Substitutions in a nanobody against a PqqD family protein

The starting design was a 126-residue nanobody (VHH) modelled with all three CDR loops against a PqqD family protein from unclassified Bacteroidota. All structures and outcomes here reflect a prediction of the interface, not laboratory measurements.

Target, possibly one domain of the protein: MIDSNLILHKNPYIVSKVIDNDYLLIPIVEETMDMNNIFGISDVGAFIWDNIDGNTSINEIINKVISEYEIDEDIASLDVNEFIKDCFSQNLLNEVSVE

Starting design: QVQLVESGGGLVQAGGSLRLSCAVSGRTSGTYDVGWFRQAPGKEREFVAGINFSGRKTYVADSAKGRFTISRDNAKNSVYLQMDSLKPEDTALYYCAAVPAHALHFFDIEEDYDYWGQGTQVTVSS

Numbering is sequential along each chain, not by an antibody scheme. CDR1 reached the target's helical Asp79, while CDR2 met its acidic Asp43 and Glu68 and nonpolar Tyr69 and Ile71. CDR3 lay across target helix and strand residues, with binder His105 pairing backbone to backbone with target Gly40.

The mutant p.Phe53Val, in CDR2, scored far below the starting design. The phenylalanine had rested against target Tyr69 and Ile71, whereas valine only grazed Val44. Binder Ser54 and Arg56 also lost a hydrogen bond and salt bridges, suggesting that the ring helped seat the whole loop.

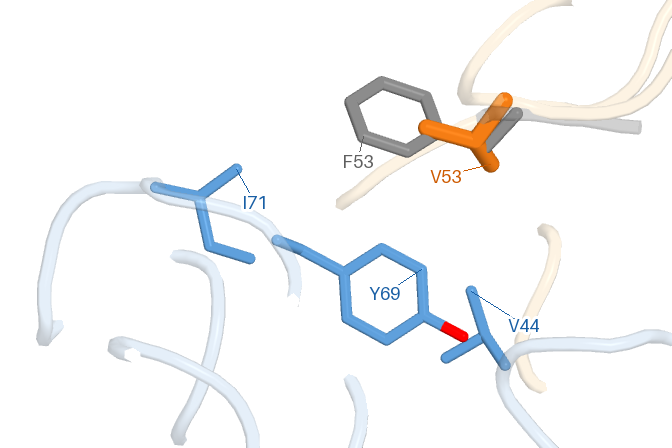
The p.Phe53Val substitution beside target Val44, Tyr69 and Ile71, with the old side chain gray, the new one orange and target residues blue. In every panel, a dashed line is a polar contact in that particular model; the description keeps to bonds found in a majority of the models.

In CDR3, p.Ala103Gly + p.Phe106Arg was strongly disfavored by the calculation, and no reliable pose emerged. Binder Phe106 had covered the target strand residues Leu24, Ile38, Phe39 and Gly40, while Ala103 made only glancing contact. A charge on that nonpolar surface or a looser backbone could each be responsible.

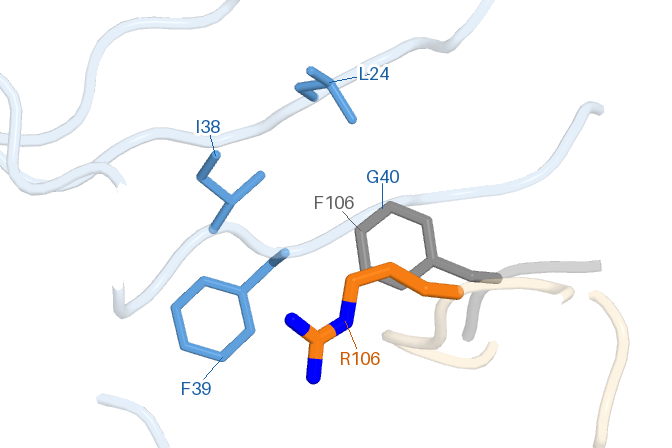
The p.Phe106Arg substitution with target Leu24, Ile38, Phe39 and Gly40.

The mutant p.Arg56Asn + p.His102Lys was expected to be a much weaker binder, and could not be placed confidently. It removed CDR2's salt bridges to target Asp43 and Glu68 and a CDR3 ring lying against Asp79, Glu82 and Phe83. Lysine's charge might seem suited to those acids, but flat packing may matter more there.

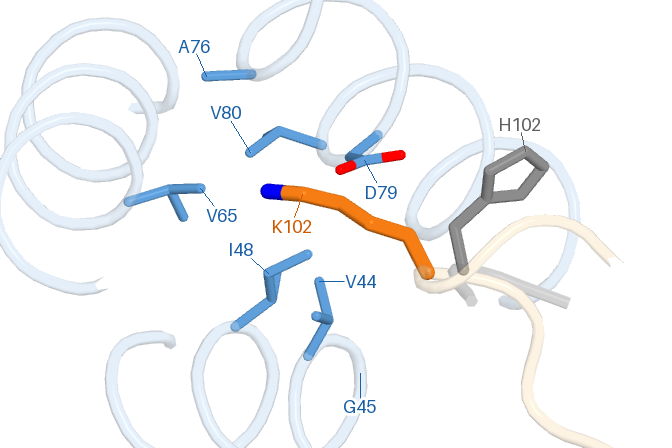
The p.His102Lys substitution, laid onto the earlier design's pose, with target Val44, Asp79 and nearby residues.

The pair p.Gly30Leu + p.Phe106Gly scored far below the running best, again without a dependable pose. Gly30 in CDR1 had merely skirted target Ile75, Leu78 and Asp79. Stripping the ring from the strand surface seems the likelier cause, though it was not isolated.

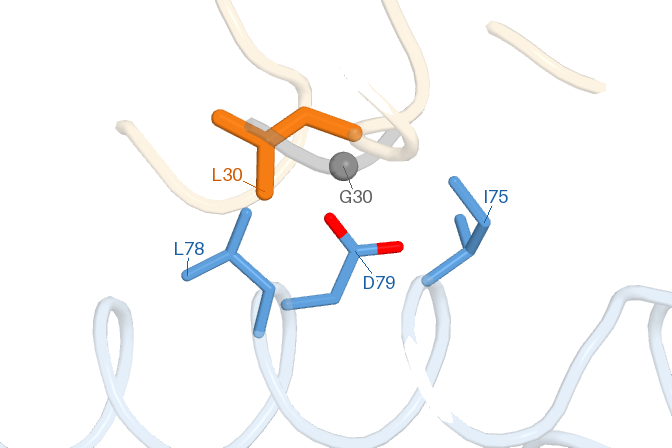
The p.Gly30Leu substitution, laid onto the earlier design's pose, with target Ile75, Leu78 and Asp79.

With p.Gly30Arg + p.Lys57Gln, the score was about unchanged. The arginine leaned on target Leu78 and formed a salt bridge with Glu82, while position 57 in CDR2 still just brushed target Asn21. Binder Thr31 lost some contact with target Asp79, perhaps offsetting the gain. The starting design remained the running best.

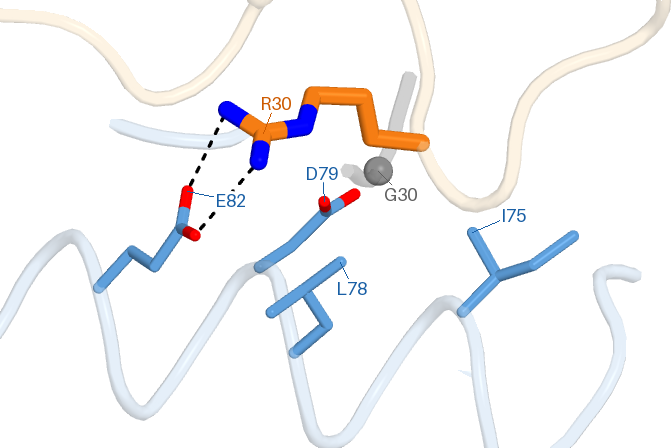
The p.Gly30Arg substitution with target Ile75, Leu78, Asp79 and Glu82.

The mutant p.Asn52Tyr + p.Phe106Leu was favored by the calculation and became the running best. In CDR2, Asn52 had touched only target Asp43; the longer tyrosine also met Tyr23 and Ser42 and hydrogen-bonded to the Asn21 backbone. Leucine kept only the contact with target Gly40, and binder Arg56 lost its bridge to Asp43. The tyrosine's wider reach plausibly outweighed those losses.

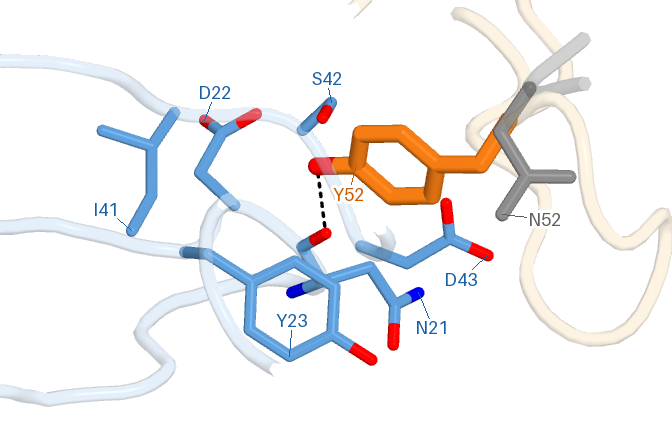
The p.Asn52Tyr substitution with target Asn21, Tyr23, Ser42 and Asp43.

The CDR3 substitution p.Ala101Val scored above the running best and was carried forward. Alanine had touched target Val44 and made a backbone hydrogen bond to Ser42. Valine lost that bond but fitted against Ser42, Val44 and Asp79, probably filling the space better, and binder Asp33 gained a hydrogen bond to target Ser42.

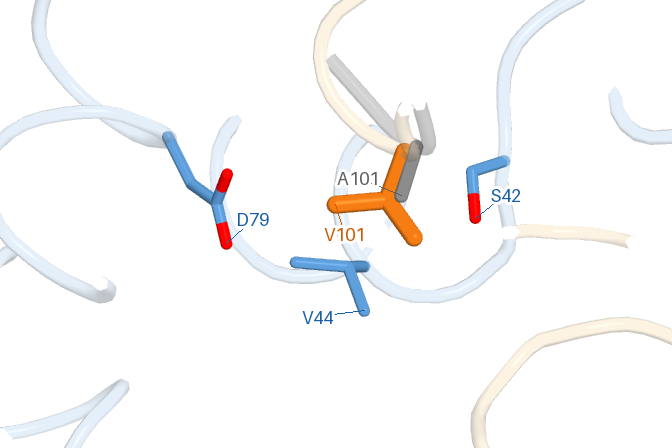
The p.Ala101Val substitution with target Ser42, Val44 and Asp79.

Next, p.His102Tyr scored level with the running best and was set aside. Tyrosine kept histidine's contacts with target Asp79, Glu82 and Phe83 and added Leu78. Either ring apparently suited this helix face.

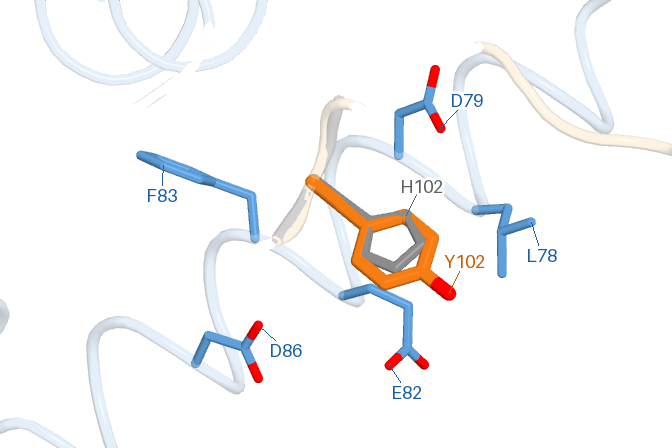
The p.His102Tyr substitution with target Leu78, Asp79, Glu82, Phe83 and Asp86.

The mutant p.His102Tyr + p.Leu104Phe + p.Leu106Phe was computed to be favorable, and all three substitutions entered the running best. Leu104 had lain against the polar target residues Asp86 and Gln90, whereas phenylalanine kept Asp86 and reached Phe39, Ile41, Cys87 and Leu92. The restored Phe106 regained target Leu24 and Ile38. As Tyr102 alone had been neutral, greater nonpolar burial by the phenylalanines is a reasonable explanation.

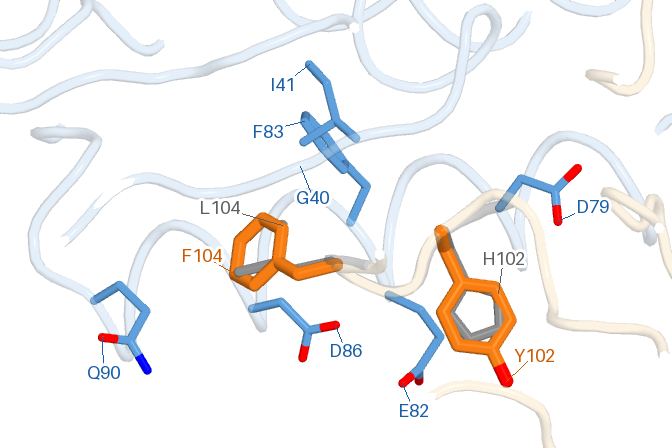
The p.Leu104Phe and p.His102Tyr substitutions with target Gly40, Ile41, Asp79, Glu82, Phe83 and Asp86.

For p.Gly30Ser + p.Phe104Leu, weaker binding was predicted. Serine stayed at the margin of the interface, while leucine retained only target Phe39 from the ring's broad set of contacts. This supports a role for Phe104, although the serine may have contributed.

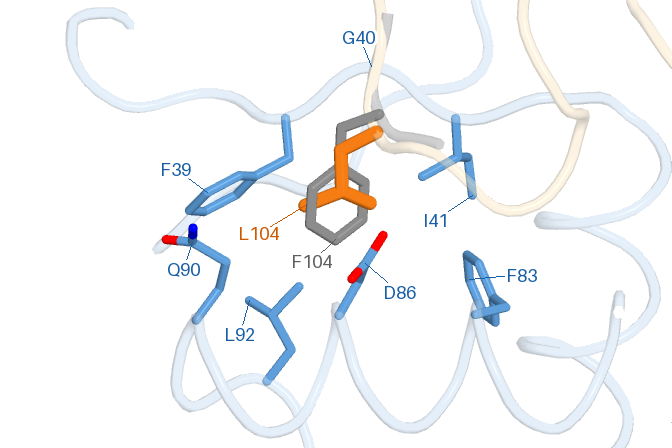
The p.Phe104Leu substitution with target Phe39, Ile41, Asp86 and Leu92.

The mutant p.Gly30Phe + p.Arg56His + p.Lys57Ser scored about the same as the running best, which was retained. Phe30 gained contact with target Leu78, His56 lost the salt bridge to Glu68, and Ser57 largely withdrew from Tyr23. Either these positions mattered little or the gain and losses cancelled.

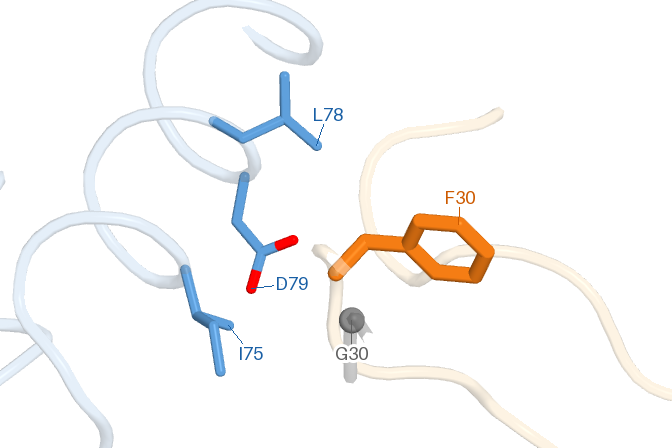
The p.Gly30Phe substitution with target Ile75, Leu78 and Asp79.

The calculation was indifferent to p.Tyr52Val + p.Lys57Asn + p.Val101Ala, so it was not adopted. Val52 touched only target Asp43, Asn57 had no steady partner, and Ala101 recovered its backbone bond to Ser42. Binder Thr31 and Tyr59 gained backbone-mediated hydrogen bonds with target Asp79 and Asn21, respectively, which may have compensated. Neither Tyr52 nor Val101 appeared indispensable.

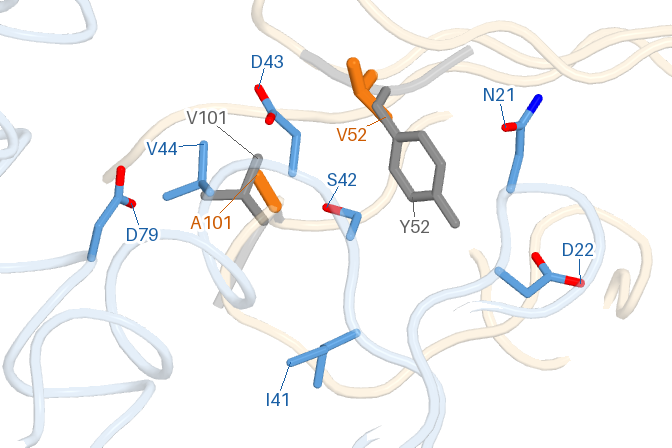
The p.Tyr52Val and p.Val101Ala substitutions with target Asn21, Ser42, Asp43, Val44 and Asp79.

The mutant p.Ser54Phe + p.Val101Ile + p.Phe106Trp was computed to be highly unfavorable, and its placement was uncertain. It removed the serine hydroxyl that had bonded to target Asp43 and enlarged three side chains already in contact. Crowding is plausible but cannot be assigned to any one of them.

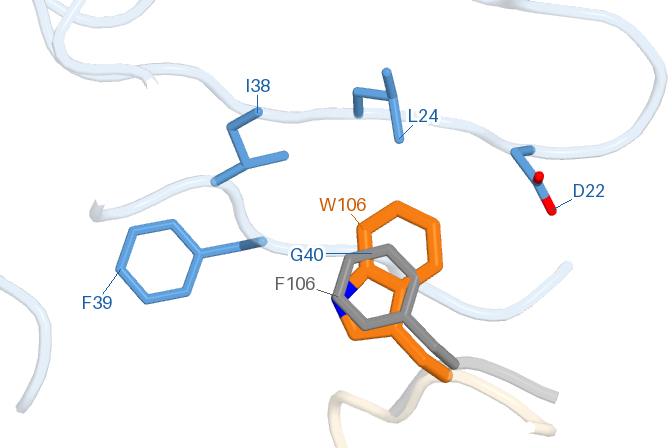
The p.Phe106Trp substitution with target Asp22, Leu24, Ile38, Phe39 and Gly40.

The combination p.Phe53His + p.Ser54Thr + p.Phe106Asp scored far below the running best and yielded no trustworthy pose. Both phenylalanines had covered nonpolar patches, which more polar replacements would probably suit poorly, especially an aspartate on this acidic target. The effect of threonine's extra branch beside target Asp43 could not be separated.

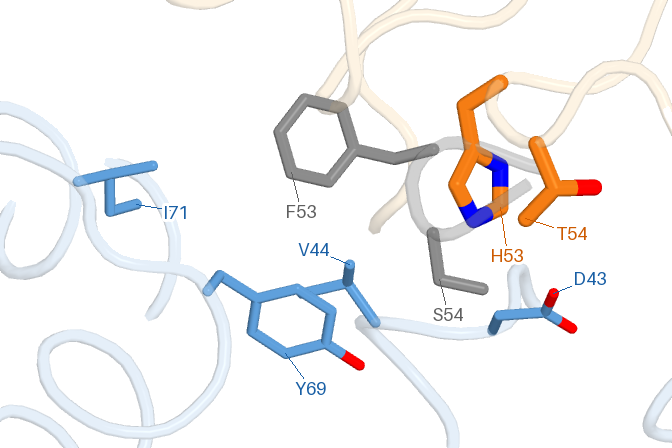
The p.Phe53His and p.Ser54Thr substitutions with target Asp43, Val44, Tyr69 and Ile71.

The mutant p.Thr31Ser + p.Phe106Tyr was neither favored nor disfavored, and was not kept. In CDR1, serine lost target Ile71 but still hydrogen-bonded to Asp79. Tyrosine stayed against target Leu24 and Gly40 and bonded to the backbones of Ile38 and Gly40, so the strand surface seemed to tolerate a hydroxyl with partners available.

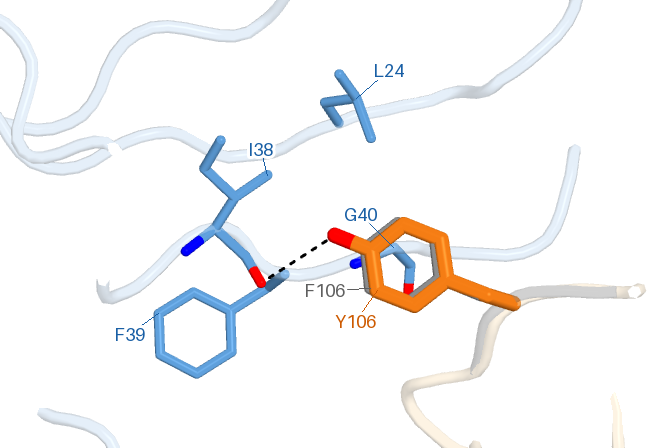
The p.Phe106Tyr substitution with target Leu24, Ile38, Phe39 and Gly40.

The calculation disfavored p.Thr31Trp + p.Ser54Lys + p.Tyr59Arg. Tryptophan spread from target Val44 to Tyr69, Ile71 and Ile75 but lost threonine's hydrogen bond to Asp79. Lys54 traded serine's side-chain bond to target Asp43 for a salt bridge with Glu68, and the previously peripheral position 59 bridged to Asp22. Binder Phe53 lost target Ile71 and Arg56 lost Glu68, so the new side chains may have displaced existing contacts.

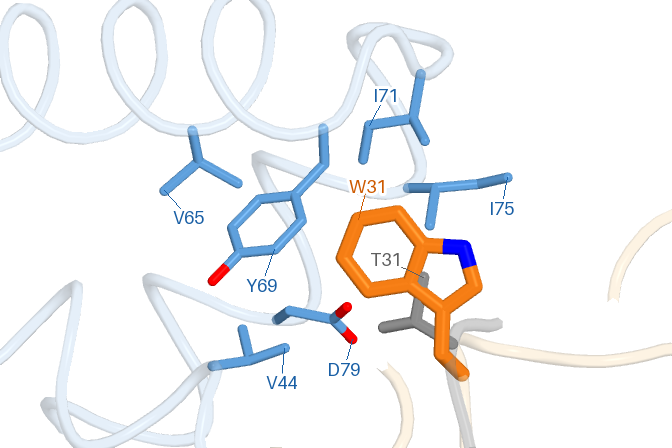
The p.Thr31Trp substitution with target Val44, Val65, Tyr69, Ile71, Ile75 and Asp79.

The mutant p.Tyr52Arg + p.Phe106Tyr was expected to be a weaker binder than the running best. Arginine formed a salt bridge with target Asp22 but gave up Tyr23 and Ser42, while Tyr106 sat much as in its earlier mutant. Binder Asp33, Phe53 and Ser54 each lost contacts. Since valine at 52 and tyrosine at 106 had been tolerated in other combinations, the long, charged arginine may have unsettled its neighbors.

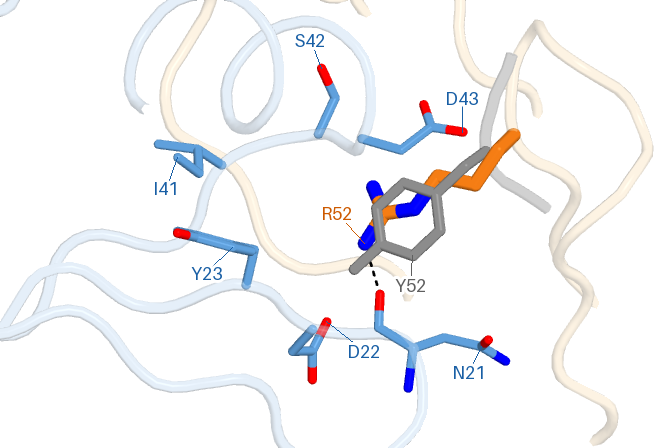
The p.Tyr52Arg substitution with target Asn21, Asp22, Tyr23, Ser42 and Asp43.

The overall best design carried p.Asn52Tyr + p.Ala101Val + p.His102Tyr + p.Leu104Phe, with Phe106 restored. It scored far above the start and had a confidently predicted interface.

Final design: QVQLVESGGGLVQAGGSLRLSCAVSGRTSGTYDVGWFRQAPGKEREFVAGIYFSGRKTYVADSAKGRFTISRDNAKNSVYLQMDSLKPEDTALYYCAAVPVYAFHFFDIEEDYDYWGQGTQVTVSS

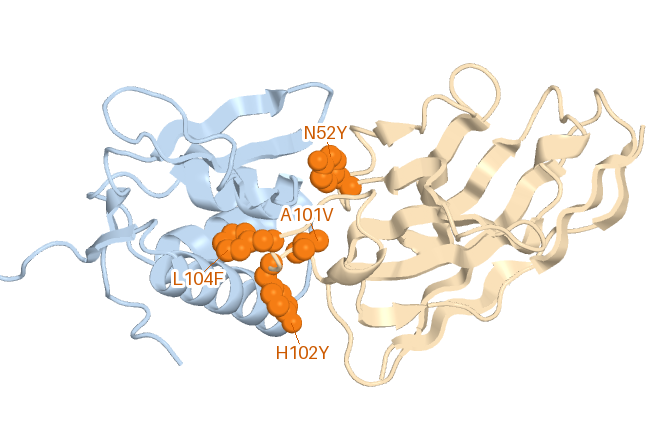
The whole final complex, with the target pale blue, the binder pale orange and side chains that differ from the start as orange spheres.

The predictions favor aromatic cover of this target's nonpolar patches: binder Phe53 against target Val44, Tyr69 and Ile71, Phe104 against Phe39, Ile41 and Leu92, and phenylalanine or tyrosine at 106 over Leu24 and Gly40. They favor small hydroxyl residues at binder positions 31 and 54, facing target Asp79 and Asp43, and accept histidine or tyrosine at 102. Tyr52 and Val101 fitted well but were replaceable in combination, and binder positions 30, 56 and 57 allowed some variety. Binder His105's backbone pairing with target Gly40 persisted, though that position was never varied.

The predictions argue against shrinking Phe53 and, less directly because substitutions were combined, against charge or glycine at 106 and bulk at 54. Although the target is acidic, no mutant that introduced a positive side chain scored above the running best.